# Substitutions in a minibinder against a DUF469 family protein

The target is a DUF469 family protein from Gammaproteobacteria.

Target sequence: MARSKVLTQEKHYEGNLPPKEVEDLIQKLRYQFEHCYVPSEVDGFLIIGGDGLSAKSQELVNDFTSWASAKGMFVRYHTSQDMVKIRNTLRNRTENIWKQ

Starting binder sequence: SPLEVDIESTPDTVTARTEDEDGITYQATVNARTEELLDVTEREGFPQSIAILAAQKFAELNR

In silico complex, binder last:
């Protein structure tokens, strides 16, 4: 059994996440990592929100990913719609139980 | 605010666990190879979705 941590940041935003919002999320993730009690257990980061990334926002995420990858950690971005899809799947499972 | 998601993995499963601000625990387990959701805390909320997503991404990237 292996143990690790994934650090996450989320922002509610309509439209693509602009560079300012991405910068804020990344800075919060860096702070969380820098103050992590056992940083060797961190395997990666999740950035969540918006409908996508603007070109400049994607560049910021790419830079952060390069930094993380050099340390053996992953970075992934997901839209708010990705989270909605997860919630809808769970809701459908619950509805099927009730309909039976 | 950021969530820390604790991951425990075996060759067959990935289990993710996190807590909300009130200390309520959310857990999700997925098949390590297929990412199929095997079990989940039946409490709706953002932490539940985060646990599922983290488990699935960990499985994908460590397969």

All structures and outcomes here are computed predictions, untested by experiment.

Design 1. The substitution p.Pro2Phe changes a proline in the binder's first strand that rests against target Gln32. It likely favors complex formation by a large margin, and this becomes the working design. Phe2 reaches target Leu7 and Gln9 as well as Gln32, while binder Ser1 gains a backbone hydrogen bond with target Glu10. The ring probably adds buried surface, and removing proline may also help the strand pair.

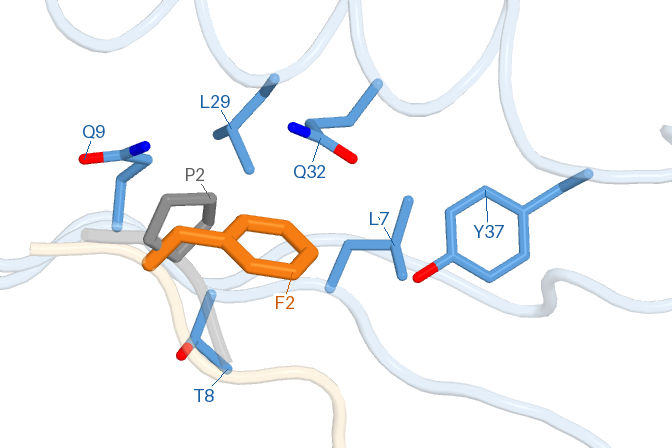
Position 2 before (gray) and after (orange) p.Pro2Phe, with target Leu7, Thr8, Gln9, Leu29, Gln32 and Tyr37 in blue. Throughout, dashed lines are the polar contacts of just the one model drawn; a bond that most other predictions lack is treated as absent in the text.

Design 2. In the binder's helix, p.Ala54Phe replaces a methyl group that touches target Val6. Given this substitution, the model would expect greatly diminished binding, so alanine stays. No reliable bound arrangement emerges, leaving no new contacts to inspect. The ring may simply be too big for the space.

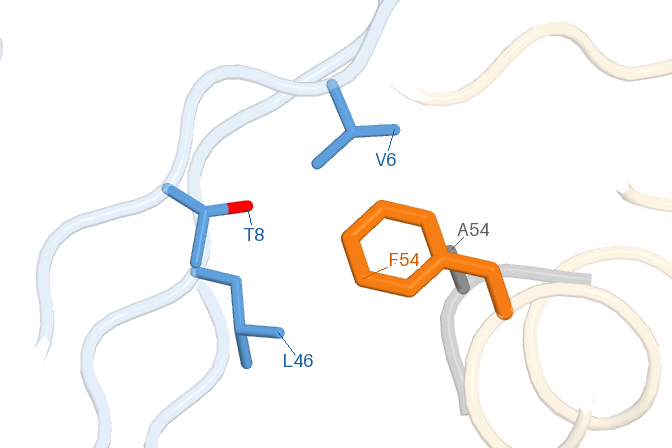
The p.Ala54Phe site with target Val6, Thr8 and Leu46.

Design 3. The substitution p.Ser9Thr adds a methyl group to a strand residue that has no consistent target contact in the working design. Predicted binding shows a large loss, and serine is kept. Yet Thr9 makes a backbone hydrogen bond with target Ala2, and binder Glu8 gains a salt bridge to target Arg3. Binder Ala54 does lose target Val6, but the contacts do not readily explain so large a drop.

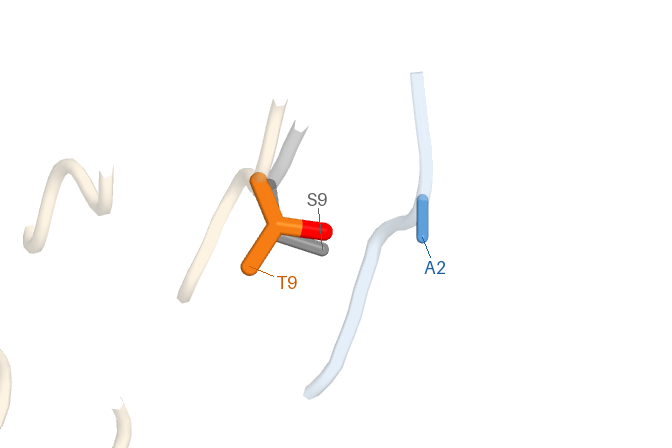
The p.Ser9Thr site beside target Ala2.

Design 4. With p.Ile7Leu, the side-chain branch moves in a strand residue that pairs with the backbone of target Ser4 and packs against Ser4 and Val6. Against the working design, it likely loses heavily on binding. Leu7 retains the backbone bond and the Val6 contact but stops packing on Ser4, and binder Val5 no longer packs on target Val6. Isoleucine's shape and strand preference may matter beyond its hydrophobicity.

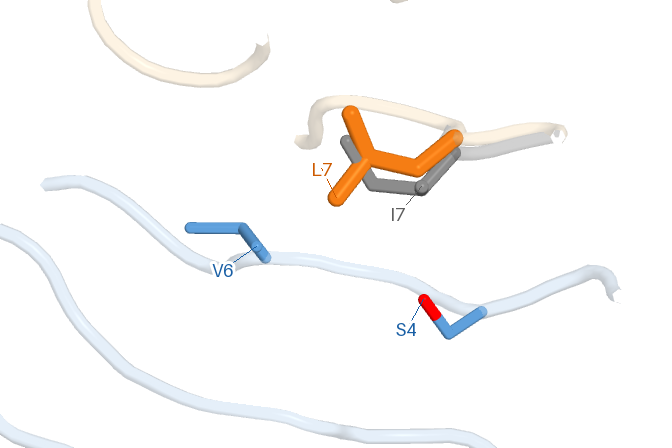
The p.Ile7Leu site with target Ser4 and Val6.

Design 5. Here p.Leu3Arg accompanies p.Leu53Phe. Binder Leu3 hydrogen-bonds through its backbone to target Thr8, while Leu53, in the binder's helix, touches target Leu46, His78, Met83 and Ile86. In the prediction, this mutant looks like a long step backward. Arg3 adds a salt bridge to target Glu10, and Phe53 trades target Leu46 and His78 for Asp82. The ring may fit poorly, but either substitution could be responsible, and neither is kept.

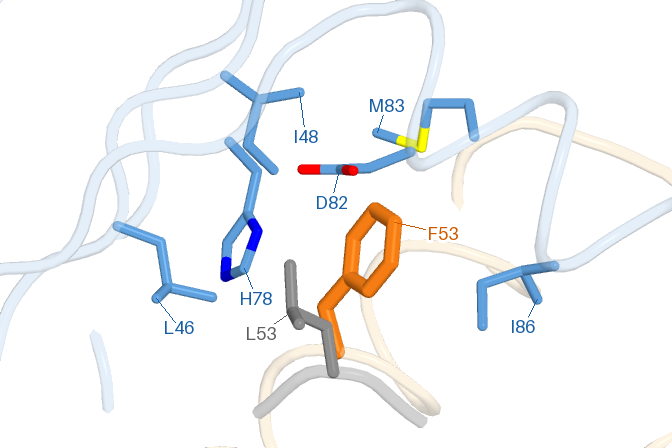
The p.Leu53Phe site with target Leu46, Ile48, His78, Asp82, Met83 and Ile86.

Design 6. The helix takes p.Ser49Leu and p.Lys57Ala, where the serine touches target Ile86 and the lysine lies against target Arg76. Together they likely favor complex formation, and both enter the working design. Leu49 covers target Met83, Ile86 and Arg87, Ala57 meets target Phe74, and binder Glu60 gains a salt bridge to target Arg76. Added hydrophobic burial and relief of repulsion between positive charges are both plausible, though their contributions cannot be separated.

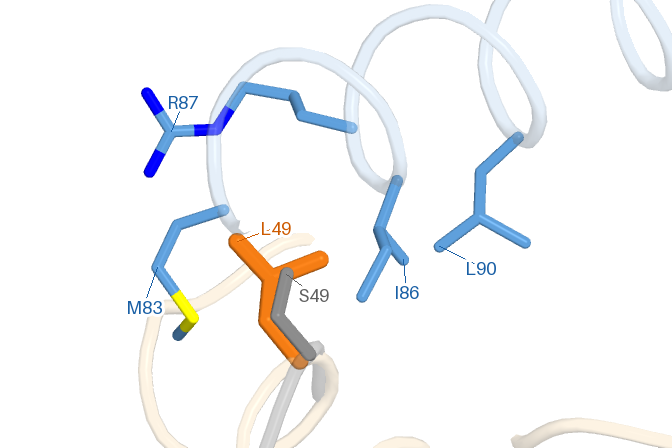
The p.Ser49Leu site with target Met83, Ile86, Arg87 and Leu90.

Design 7. The substitution p.Leu53Asn puts an amide where leucine now contacts target His78, Met83 and Ile86. Given this change, the model would expect sharply diminished binding. Asn53 hydrogen-bonds to target His78 and touches Leu46 and Met83, but leaves Ile86. Burying an amide strips it of water, and in this largely hydrophobic patch the new bond probably fails to repay that cost.

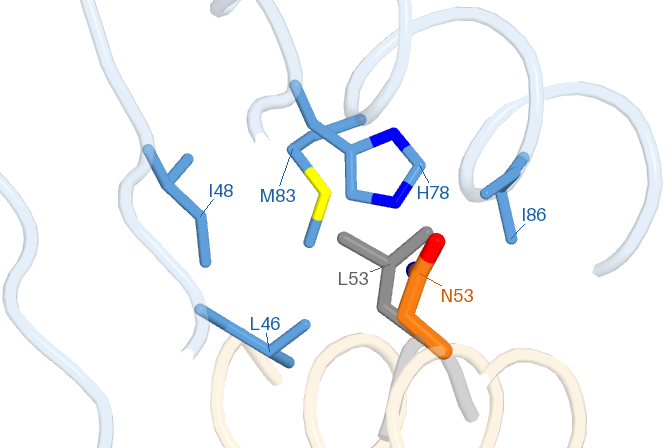
The p.Leu53Asn site with target Leu46, Ile48, His78, Met83 and Ile86.

Design 8. This design combines p.Val5Ala with p.Leu53Arg. The strand valine pairs with and packs against target Val6, and the leucine touches target His78, Met83 and Ile86. Computed binding falls far below that of the working design. Ala5 keeps only the backbone pairing, whereas Arg53 retains leucine's partners and hydrogen-bonds to the backbone of target Asp82. Lost strand packing, a charge among hydrophobic groups, or both could account for the loss.

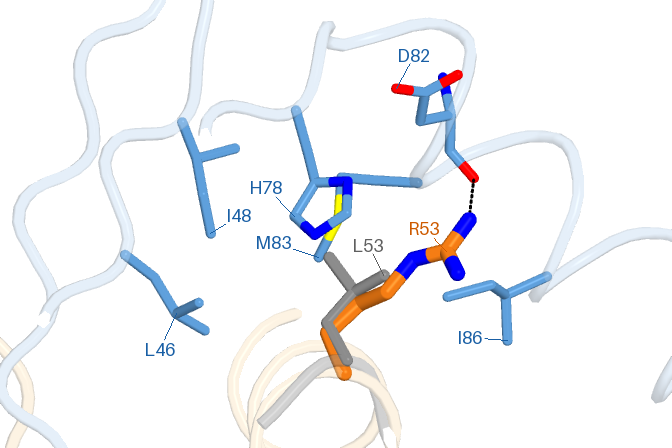
The p.Leu53Arg site with target Leu46, Ile48, His78, Asp82, Met83 and Ile86.

Design 9. The substitution p.Val5Ile lengthens the branched side chain lying against target Val6. Against the working design, it likely ties on binding, so valine stays. Ile5 preserves the pairing and packing and also reaches target Thr8. There seems to be room for the extra carbon, but little reward for it.

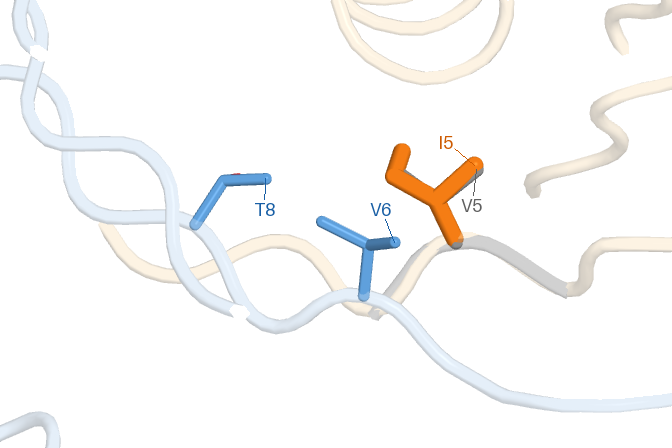
The p.Val5Ile site with target Val6 and Thr8.

Design 10. Both p.Leu3Ile and p.Ser9Trp alter the strand, at residues whose backbones currently pair with target Thr8 and Ala2, respectively. As modelled, the mutant looks like a step backward. Ile3 bonds as leucine does, while Trp9 leans on target Ala2 without pairing with it. That missing hydrogen bond makes tryptophan the likelier cause, although its effect is not isolated.

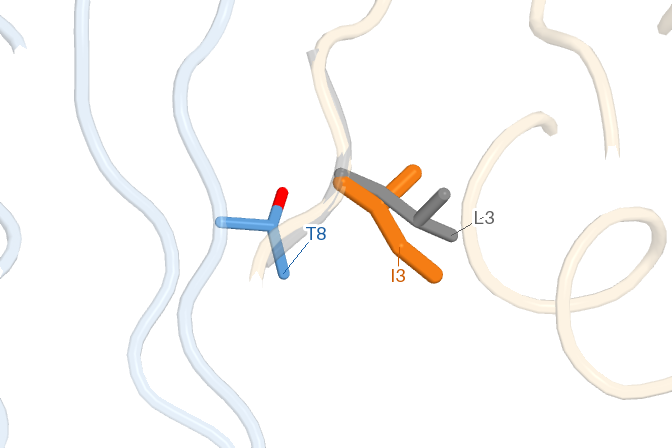
The p.Leu3Ile site beside target Thr8.

Design 11. In a binder loop, p.Glu44Arg reverses the charge of a residue that forms a salt bridge with target Arg91. It likely leaves complex formation about unaffected, and glutamate is retained. The bridge is gone, and Arg44 sits near a like charge. Perhaps water screens the charges here, which would make this salt bridge worth less than it appears.

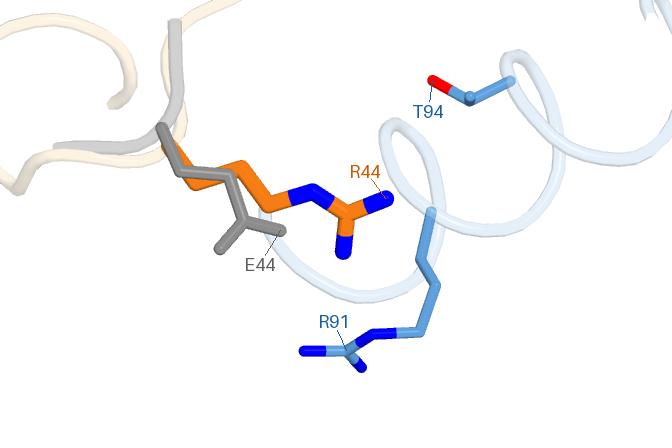
The p.Glu44Arg site with target Arg91 and Thr94.

Design 12. The substitution p.Ala54Gly removes the methyl group that the helix presents to target Val6. Given glycine here, the model would expect diminished binding. Gly54 only grazes target Leu46, and binder Ile50 loses contact with target Thr8. Glycine probably leaves a gap and makes the helix less stable. Taken with the phenylalanine result, this suggests a space sized for alanine.

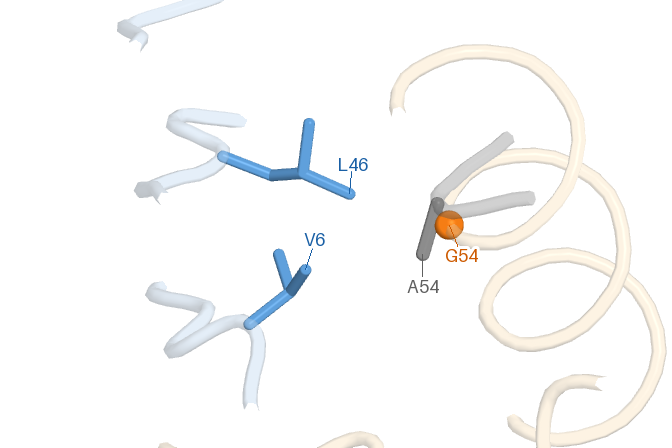
The p.Ala54Gly site with target Val6 and Leu46.

Design 13. Here p.Ser1Ala joins p.Leu53Ala. The serine hydrogen-bonds to target Glu10 through both backbone and side chain, and the leucine contacts target His78, Met83 and Ile86. Predicted binding is roughly at parity with the working design, which stays unchanged. Ala1 keeps the backbone bond, while Ala53 scarcely reaches the target. Unless the substitutions offset each other, leucine's bulk seems dispensable, and an ill-suited side chain at 53 may cost more than a short one.

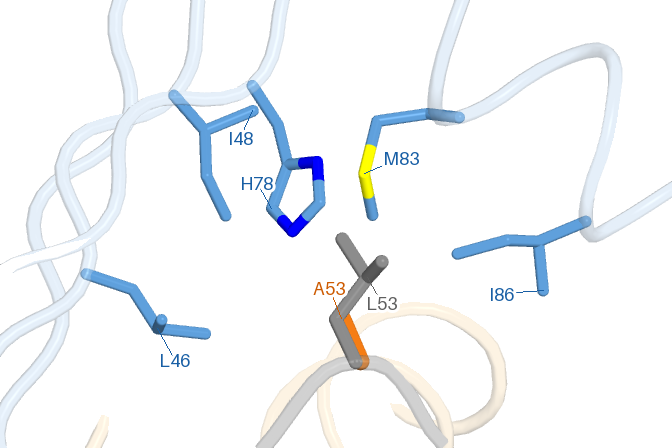
The p.Leu53Ala site with target Leu46, Ile48, His78, Met83 and Ile86.

Design 14. The substitution p.Ser9Phe places a ring on the strand residue paired with target Ala2. Against the working design, it likely loses on binding by a wide margin. Phe9 merely brushes Ala2, and the backbone bond disappears, as with tryptophan. Bulk may disturb this end of the strand, though threonine fares badly with the bond present, so pairing cannot be the whole explanation.

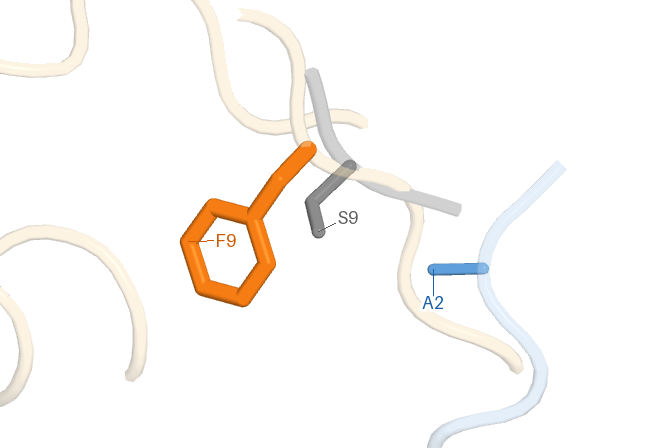
The p.Ser9Phe site beside target Ala2.

Design 15. The strand receives p.Glu4Ala and p.Ile7Gln. The glutamate forms a salt bridge with target Lys5 and a hydrogen bond with target Tyr37; the isoleucine pairs with target Ser4 and touches Val6. This mutant looks like a major setback in predicted binding. Both new residues make only glancing contact, and even the distant binder Ser1 loses its bonds to target Glu10. The strand appears to loosen broadly, but neither substitution can be singled out.

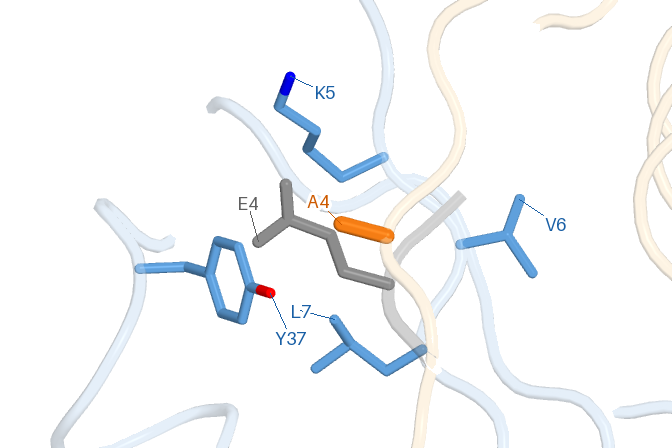
The p.Glu4Ala site with target Lys5, Val6, Leu7 and Tyr37.

Design 16. In the helix, p.Ile52Met changes a residue touching target Ile86 and Leu90, and p.Ala54Met changes one touching target Val6. The pair likely disfavors complex formation strongly. Met52 adds target Thr89 and Met54 adds target Leu46, but binder Ile7 loses target Val6 and binder Glu4 loses target Tyr37. Crowding at 54 may displace the strand, consistent with the other variants there, although Met52 could contribute.

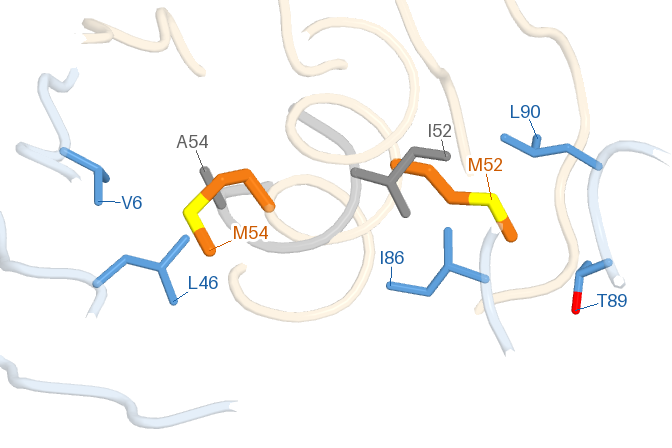
The p.Ile52Met and p.Ala54Met sites with target Val6, Leu46, Ile86, Thr89 and Leu90.

Design 17. The substitution p.Ile7Tyr introduces an aromatic side chain where isoleucine pairs with target Ser4 and packs against Val6. Given tyrosine, the model would expect much weaker binding. Tyr7 keeps those contacts and hydrogen-bonds to target Asp43. However, binder Glu8 loses its salt bridge to target Arg3, and binder Ser9 its pairing with target Ala2. Accommodating the ring probably shifts the adjoining strand.

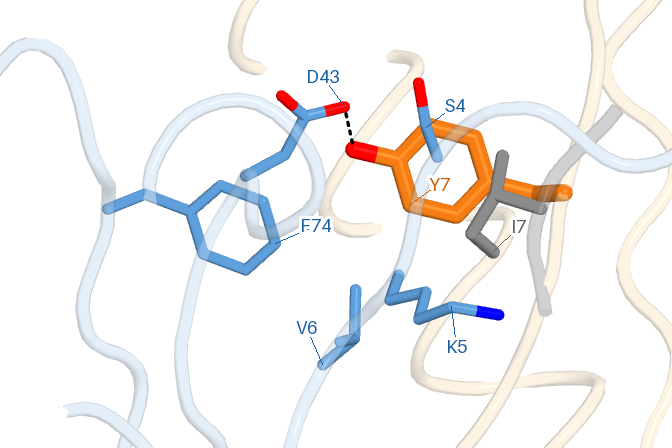
The p.Ile7Tyr site with target Ser4, Lys5, Val6, Asp43 and Phe74.

Design 18. Near the helix's C-terminus, p.Leu61His replaces a leucine resting on target Phe74 and Arg76. Predicted binding shows a gain over the working design, and histidine is carried forward. His61 gives up Arg76, stays against Phe74 and hydrogen-bonds to the backbone of target Gly72. A polar ring may suit this spot because it can both pack and satisfy a backbone group in the target's loop.

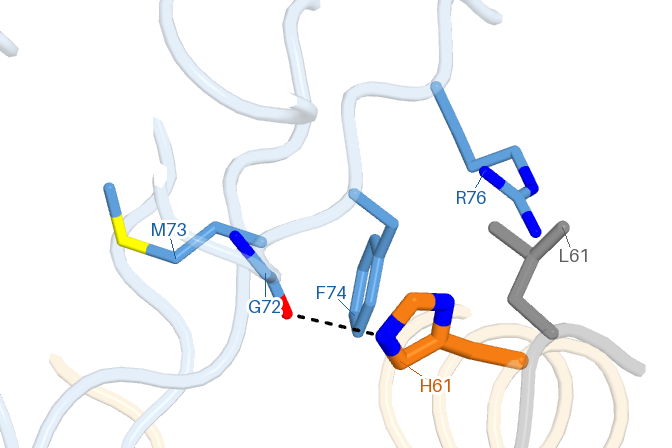
The p.Leu61His site with target Gly72, Met73, Phe74 and Arg76.

The best design overall carries p.Pro2Phe, p.Ser49Leu, p.Lys57Ala and p.Leu61His, and is predicted to bind far better than the starting binder.

Final binder sequence: SFLEVDIESTPDTVTARTEDEDGITYQATVNARTEELLDVTEREGFPQLIAILAAQAFAEHNR

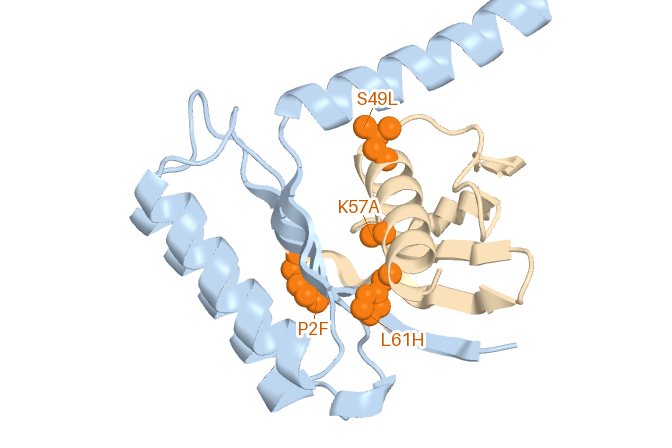
The final complex, with the target pale blue, the binder pale orange and side chains that differ from the start as orange spheres.

For this target, the predictions favor a binder strand, residues 1 to 9, paired along target Ala2 to Glu10. Within it they prefer phenylalanine over proline at 2, valine or isoleucine at 5, isoleucine at 7 and a small serine at 9. Acidic binder residues at 4, 6 and 8 complement target Lys5 and Arg3, though their individual worth is not established.

On the binder's helix, the predictions favor nonpolar side chains facing target Met83 and Ile86, with leucine at 49 and alanine at 57 supported only as a pair. Binder position 53 suits leucine and appears to tolerate alanine, position 54 does best with alanine, and position 61 benefits from a histidine that both packs and hydrogen-bonds. The charge at binder loop position 44 seems to matter little.

The predictions argue against enlarging binder positions 9 or 54, putting glycine at 54, reshaping position 7 or burying an amide at 53. Added contacts alone are a poor guide, especially when they come at the expense of the strand's pairing and packing.